The target is an HU family DNA-binding protein from Pediococcus pentosaceus. Its binding site combines a helical surface, rich in hydrophobic side chains, with the exposed edge of a β-strand.

Target sequence: MAIKADLIKFTRDELGITHEQATKYVEAEINYIKDIMKNGDKLVISNFGTFKTVKRESKRHYSVTDKSMSYSSVHLAPQMQFAKSFKNEIRNIPVEDNDQEKKG

Starting design, a 68-residue minibinder: MSEEDREITMTMKELFALIALGALPEMSEEARRNARRRIAEAREDARENGISDEEYDRNLARMEKYVQ

Structure prediction before any mutation:
């Protein structure tokens, strides 16, 4: 399992900076993406995906009186949508069975 | 932005180049040289993905100001 700390270590090693510095800049990048999304903008990362903000209903309920659906509220929600090319890359990875005999 | 959503397009190499740009003052001379090479490579990658040099430069400038 890779986590943000793994990305920070990678960045530290690739740039030859301290762990503290790598943390600062990785978090700044994440916050940059968040700020784009908070502004109502989209960030498209080519061959990876899109970060955007969409409107959503927090609750739906059936009105017995009107015999129709009603929305209780509308709010904003973040969304990540993967690029088709990246989904295809993932699709091409063989599904690993729970099969230890493949150890060769 | 107040009137229409803006779409910002970047590549993965460009995202990493933004980190490298923010980190330049903290780097050794050798690391700076390597980072500048990565930033240049990210520009070539951006061109291959249809991102103009002007858009690339705007993306770098935005991030530079952001991490200051």
């Amino acid at each position: 399992m890779a986590i943000k700390a793994d990305l920070i270590k990678f960045t530290r090693d690739e740039l030859g900076i301290t762990h503290e510095q790598a943390t600062k800049y990785v978090e700044a990048e994440i916050n940059y993406i968040k700020d784009i999304m908070k502004n109502g903008d989209k960030l498209v990362i080519s061959n990876f995906g899109t970060f955007k903000t969409v409107k959503r209903e927090s609750k739906r309920h059936y009105s017995v009186t009107d015999k129709s659906m009603s929305y209780s509220s509308v709010h904003l929600a973040p969304q990540m949508q993967f690029a088709k090319s990246f989904k295809n890359e993932i699709r091409n990875i063989p599904v690993e069975d729970n099969d230890q005999e493949k150890k060769g | 932005m107040s009137e229409e959503d803006r779409e910002i397009t970047m590549t993965m190499k460009e995202l990493f180049a933004l980190i490298a740009l923010g980190a330049l003052p903290e780097m050794s001379e050798e690391a700076r040289r390597n980072a500048r090479r990565r930033i240049a490579e990210a520009r070539e990658d951006a061109r291959e993905n249809g991102i103009s040099d002007e858009e690339y430069d705007r993306n770098l400038a935005r991030m530079e100001k952001y991490v200051q």

At the start, binder residues 6 to 10 pair with the target's strand and adjoining loop, from K42 to S46. The binder's first helix lies against the target's helices, and its third helix reaches target Y32 and D35. All structures and outcomes here come from comparing computed models of the complex; none is measured.

Trial 1 changes the binder's D to N at position 5, M to I at 27 and R to H at 62. D5 grazes target D41, M27 rests on target L15 and I17, and R62 lies against target Y32. The variant ranks lower. It has no reliable modelled pose, so the loss cannot be traced to any contact.

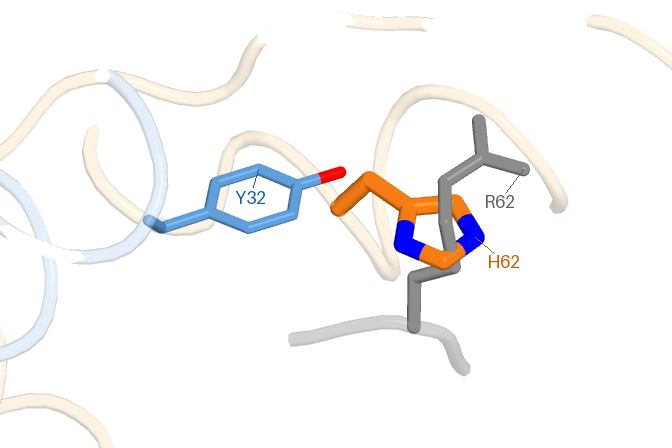
R to H at 62 beside target Y32, with the variant laid onto the earlier pose; the old side chain is gray, the new one orange and target residues blue. Each close-up shows one of several predicted models, with close polar atoms joined by dashes; the text follows the consensus of the predictions, so the two can differ.

Trial 2 substitutes R to H at position 6, a loop residue whose backbone hydrogen-bonds to that of target K42. Predicted affinity is about the same. Histidine keeps that bond and adds one to target D41. A backbone bond needs no particular side chain, which may explain the tolerance. The design keeps R6.

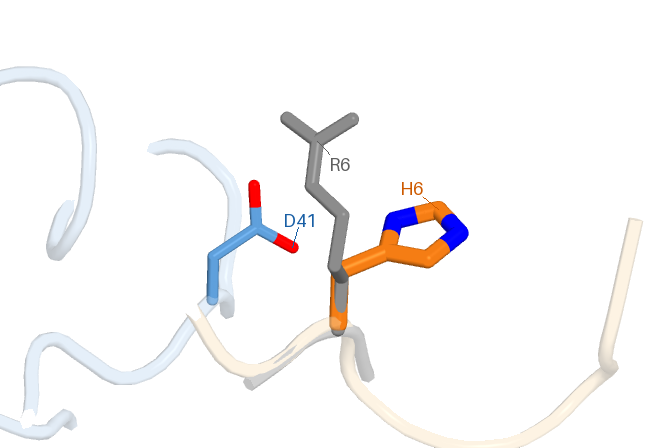
R to H at 6, with target D41.

Trial 3 combines I to D at position 8, M to I at 12 and M to L at 63. In the binder's strand, I8 packs against target I36 and L43. M12 touches target I45 and F48, and M63 touches target E29 and Y32. The modelled interaction gets far weaker, and no dependable pose emerges. Burying a charged aspartate among hydrophobic residues is a plausible cause, though it is not tested alone.

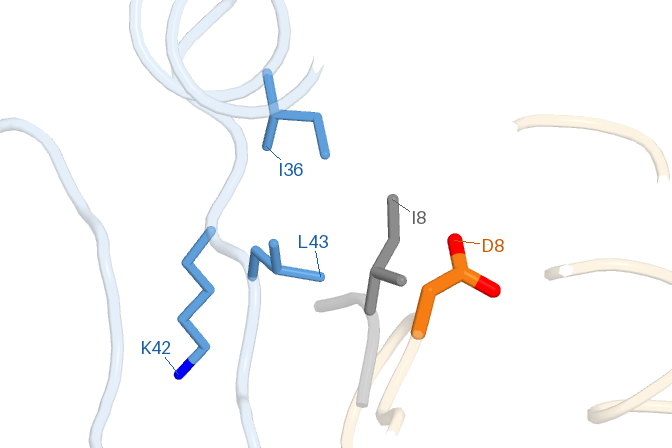
I to D at 8, with target I36, K42 and L43.

Trial 4 is G to L at position 22, in the first helix, where the binder's backbone hydrogen-bonds to target Y25. The ranking hardly moves. Leucine keeps the bond and leans on the tyrosine, while binder N49 loses its contacts with target S46 and N47. Gains and losses may cancel, and G22 stays.

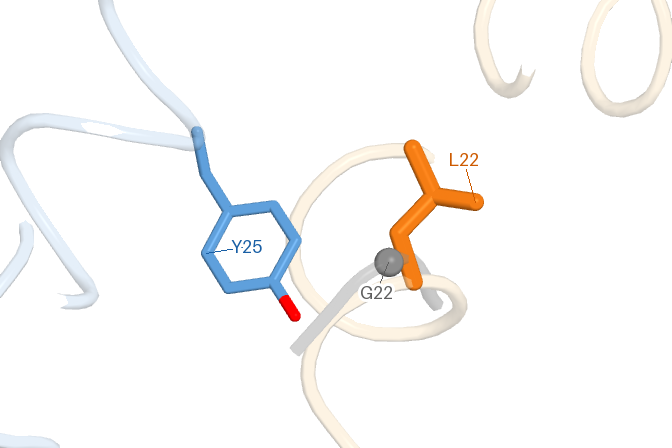
G to L at 22, with target Y25.

Trial 5 makes D to L at position 5, F to Y at 16 and A to R at 23. D5 only brushes target D41, F16 nestles among target F10, T11, E14 and L15, and A23 meets target I17 and Y25. Together they are expected to hurt. The pose is too uncertain to read, but an added hydroxyl or a long charged side chain could fit poorly on these largely nonpolar patches.

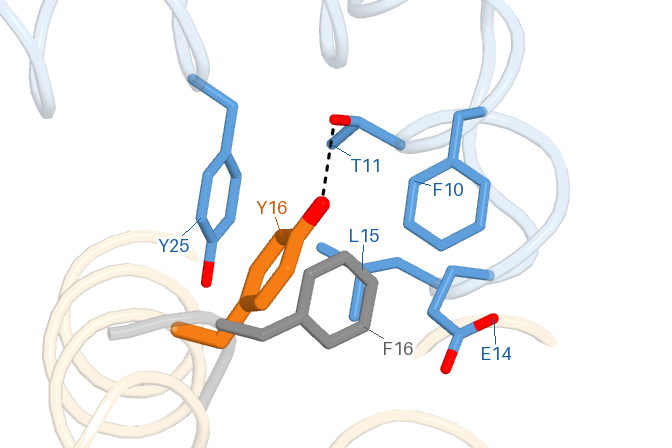
F to Y at 16, with target F10, T11, E14, L15 and Y25.

Trial 6 substitutes M to G at position 27, in the loop after the first helix, where methionine contacts target L15 and I17. Predicted affinity is higher, and this becomes the best design so far. Glycine makes no lasting target contact, and binder L15 and A23 lose some packing too, so the contacts do not explain the gain. A smaller, more flexible residue may let the neighboring helix settle more comfortably.

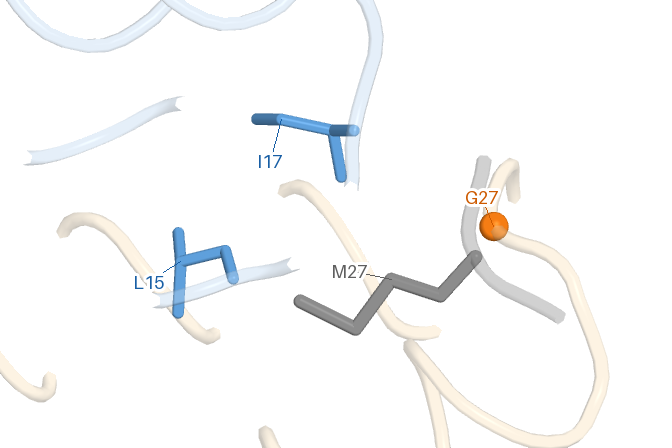
M to G at 27, with target L15 and I17.

Trial 7 is I to L at position 19, in the first helix, where isoleucine now touches target T11, Y25 and E29. The modelled interaction gets stronger, and L19 is carried forward with G27. Leucine keeps Y25 and E29 and trades T11 for V26, while binder M63 gains target A28. Leucine branches farther from the backbone than isoleucine, which probably suits both the helix and this hollow.

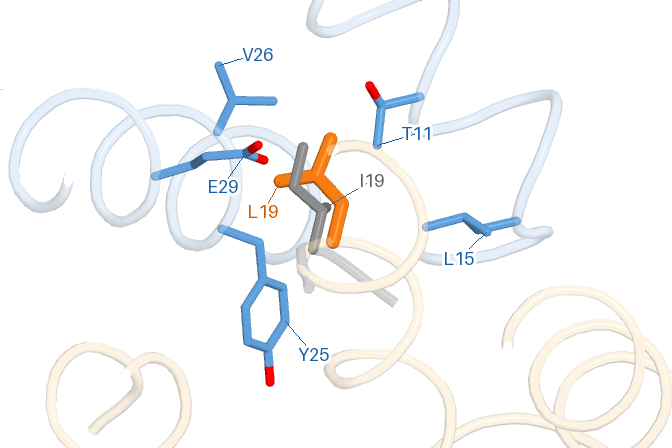
I to L at 19, with target T11, L15, Y25, V26 and E29.

Trial 8 brings T to S at position 11, A to G at 35 and R to Y at 38. Binder T11 skims target I45 and S46, A35 has no consistent contact, and R38 forms a salt bridge with target E14. The set is computed to be unfavorable. Serine behaves much like threonine and glycine just reaches target L15, but tyrosine makes no stable contact, and binder F16 loses target E14 and L15. The missing salt bridge may contribute, as may a glycine loosening the second helix.

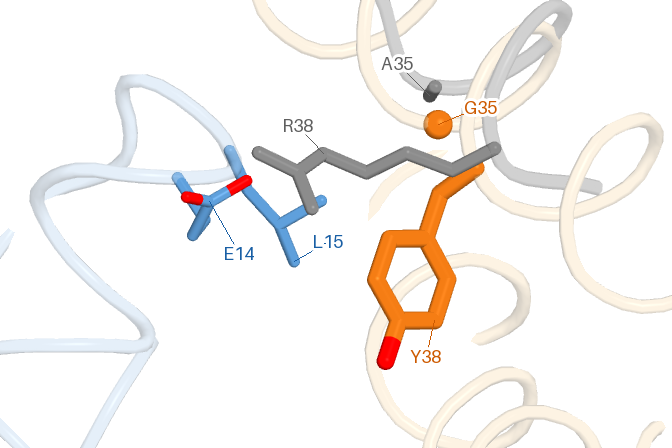
R to Y at 38 and A to G at 35, with target E14 and L15.

Trial 9 changes I to Y at position 8, M to V at 10 and L to Q at 15. Binder I8 sits on target I36 and L43, M10 on target L43, and binder L15 on target E29. The variant ranks far lower. Strand pairing survives, and V10 adds target I45. Y8 gives up target L43 and hydrogen-bonds to target D41, while Q15 hydrogen-bonds to target E29. The new polar bonds may be poor payment for lost hydrophobic burial.

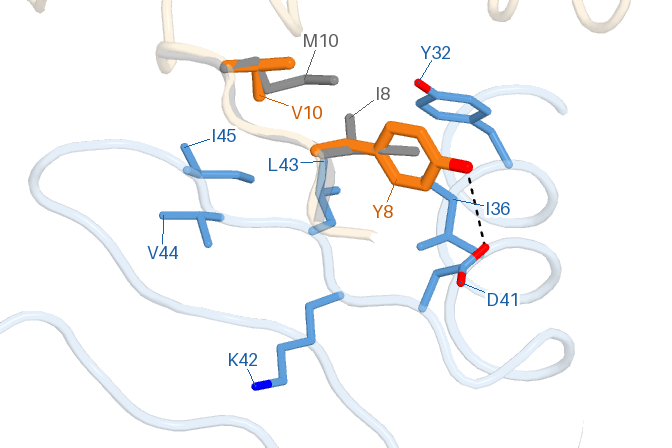
I to Y at 8 and M to V at 10, with target Y32, I36 and D41 through I45.

Trial 10 substitutes F to L at position 16, where the ring contacts target F10, E14 and L15. Predicted affinity is much lower. Leucine holds no steady contact with the target. It is hydrophobic too, so the patch probably needs the reach and broad face of the ring.

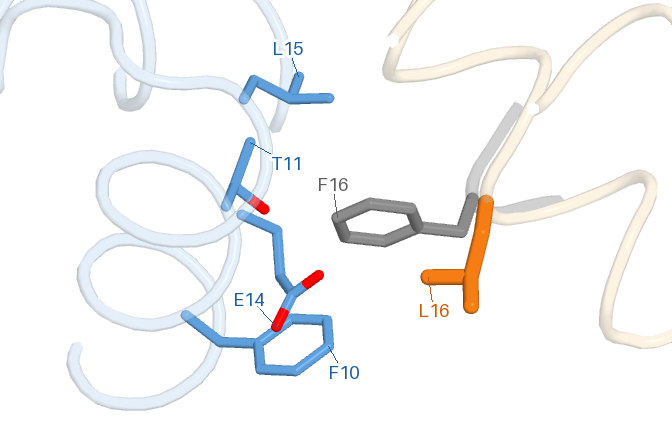
F to L at 16, with target F10, T11, E14 and L15.

Trial 11 combines T to Y at position 9, L to F at 15 and Y to K at 66. T9 touches target V44, and binder L15 touches target E29. Y66 packs against target N31, Y32 and D35, also hydrogen-bonding to D35. The modelled interaction gets weaker. Y9 keeps V44, F15 adds target I33 and I45, and K66 retains N31 and Y32 while forming a salt bridge with D35. The contacts offer no clear explanation; the ring may crowd position 15, or lysine may cover less surface than tyrosine.

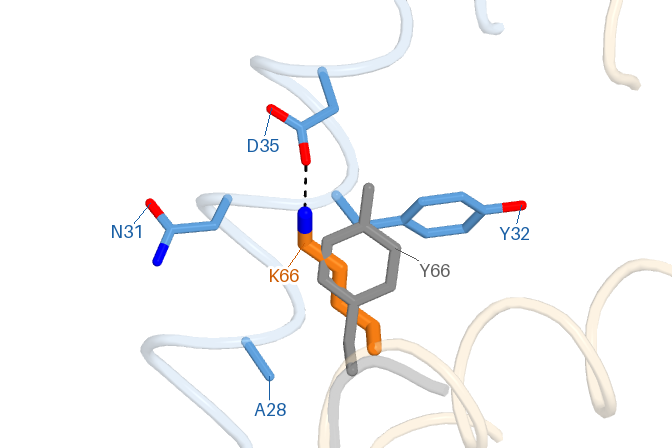
Y to K at 66, with target A28, N31, Y32 and D35.

Trial 12 makes M to L at position 10, L to F at 15 and V to I at 67. The old residues contact target L43, E29 and Y25, respectively. The combination is computed to be strongly unfavorable. All those contacts persist, and F15 again reaches target I33 and I45, so no lost contact accounts for the drop. Bulkier or more branched side chains may strain the fit.

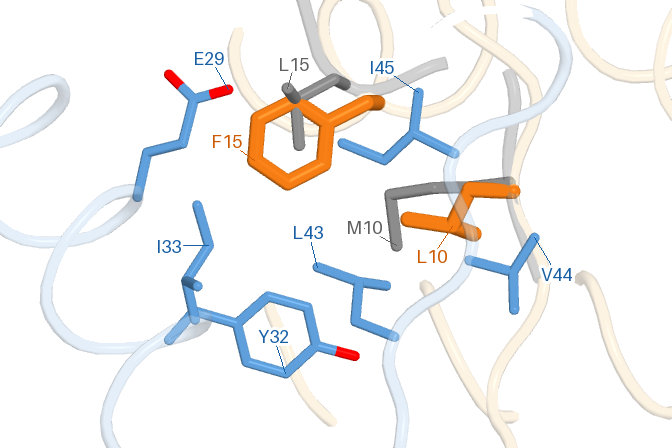
M to L at 10 and L to F at 15, with target E29, Y32, I33, L43, V44 and I45.

Trial 13 brings M to P at position 12, L to M at 15 and G to A at 22, all in the first helix. M12 lies on target I45 and F48, binder L15 meets target E29, and G22 is barely in reach of target Y25. The variant ranks higher, and all three substitutions are kept. P12 retains only I45, and M15 adds target I33 and I45. A22 packs against Y25, its backbone hydrogen-bonding to target Q21, while binder M10 gains target Y32. Proline often suits the start of a helix, alanine stabilizes helices, and flexible methionine may fit where phenylalanine crowds. The credit cannot be divided among them.

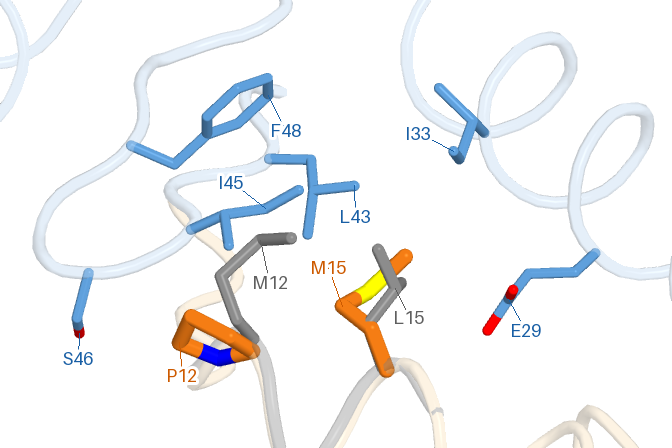
L to M at 15 and M to P at 12, with target E29, I33, L43, I45, S46 and F48.

Trial 14 changes F to L at position 16, L to S at 18 and E to V at 55. F16 covers target F10, T11, E14 and L15, L18 rests on target Y32, and E55 has no regular partner on the target. Predicted affinity is far lower. Neither L16 nor V55 holds a contact, and S18 exchanges packing on Y32 for a hydrogen bond to target E29. Given trial 10, losing the ring could be enough.

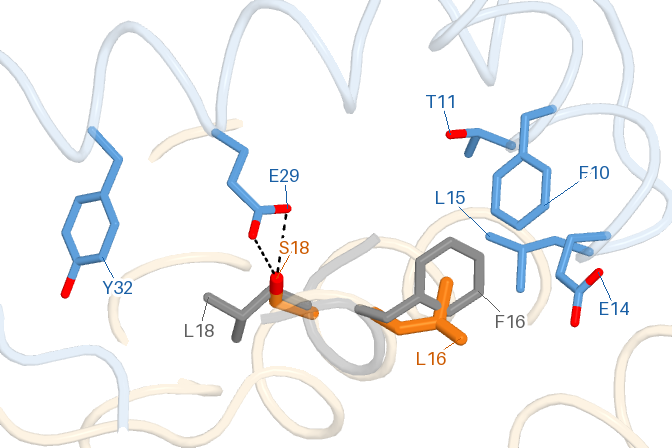
F to L at 16 and L to S at 18, with target F10, T11, E14, L15, E29 and Y32.

Trial 15 is G to M at position 27, where glycine makes no lasting target contact. This is expected to hurt greatly. Methionine reaches target I17, but binder M10 and L18 lose target Y32, and M15 loses target I33. Read with trial 6, this suggests that bulk in the loop shifts the binder away from better packing elsewhere.

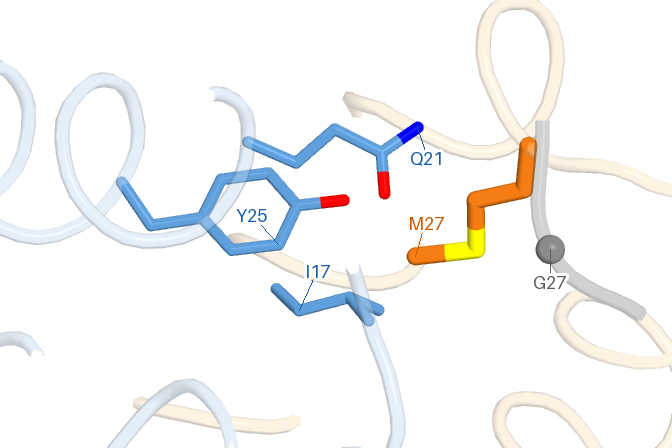
G to M at 27, with target I17, Q21 and Y25.

Trial 16 joins F to L at position 16, G to M at 27 and E to V at 55. Of the old residues, only F16 steadily touches the target, at F10, T11, E14 and L15. The variant ranks far below the best design so far and has no trustworthy pose. The first two substitutions are each unfavorable alone, so they probably account for this.

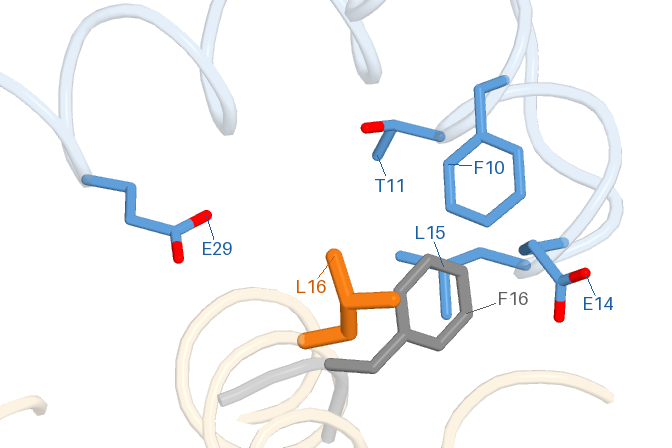
F to L at 16, with target F10, T11, E14, L15 and E29.

Trial 17 makes E to S at position 14, F to L at 16 and G to M at 27. Binder E14 and G27 have no stable target contacts, while F16 occupies its usual patch. The modelled interaction gets much weaker. S14 stays uninvolved, L16 keeps only target E14 and L15, and M27 touches target L15 and I17. The packing on target Y32 and I33 lost in trial 15 disappears again, so the same two substitutions are the likely cause.

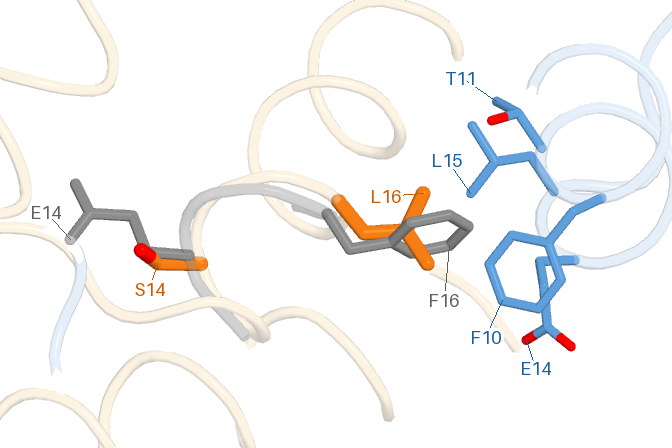
F to L at 16 and E to S at 14, with target F10, T11, E14 and L15.

The best design overall comes from trial 13 and carries P12, M15, L19, A22 and G27. It ranks far higher than the start, and its interface is predicted with confidence.

Final design: MSEEDREITMTPKEMFALLALAALPEGSEEARRNARRRIAEAREDARENGISDEEYDRNLARMEKYVQ

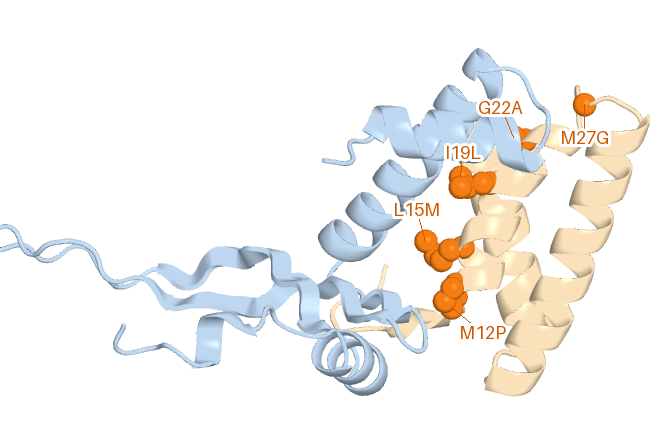
The final complex, with the target pale blue, the binder pale orange and side chains that differ from the start as orange spheres.

The predictions favor a binder that pairs with the target's strand edge and fits hydrophobic side chains closely against its helices. The clearest preferences, each tested alone, are phenylalanine over leucine at binder position 16, against target F10 and L15; leucine over isoleucine at 19, against target Y25, V26 and E29; and glycine over methionine at 27.

Less certain, because they are tested only in groups, are nonpolar I8 and M10 over target L43, flexible M15 toward target I33 and I45, and compact P12 and A22. The favored design also keeps L18 on target Y32, R38 paired with target E14, and Y66 beside target Y32 and D35. Binder positions 6 and 22 tolerate some variation.

The predictions argue against shrinking the ring at 16 or adding bulk at 27 and, more tentatively, against polar residues at 8, 15 or 18 and a ring at 15. On this target, an extra contact often fails to raise predicted affinity, so each one should be weighed against the packing it displaces.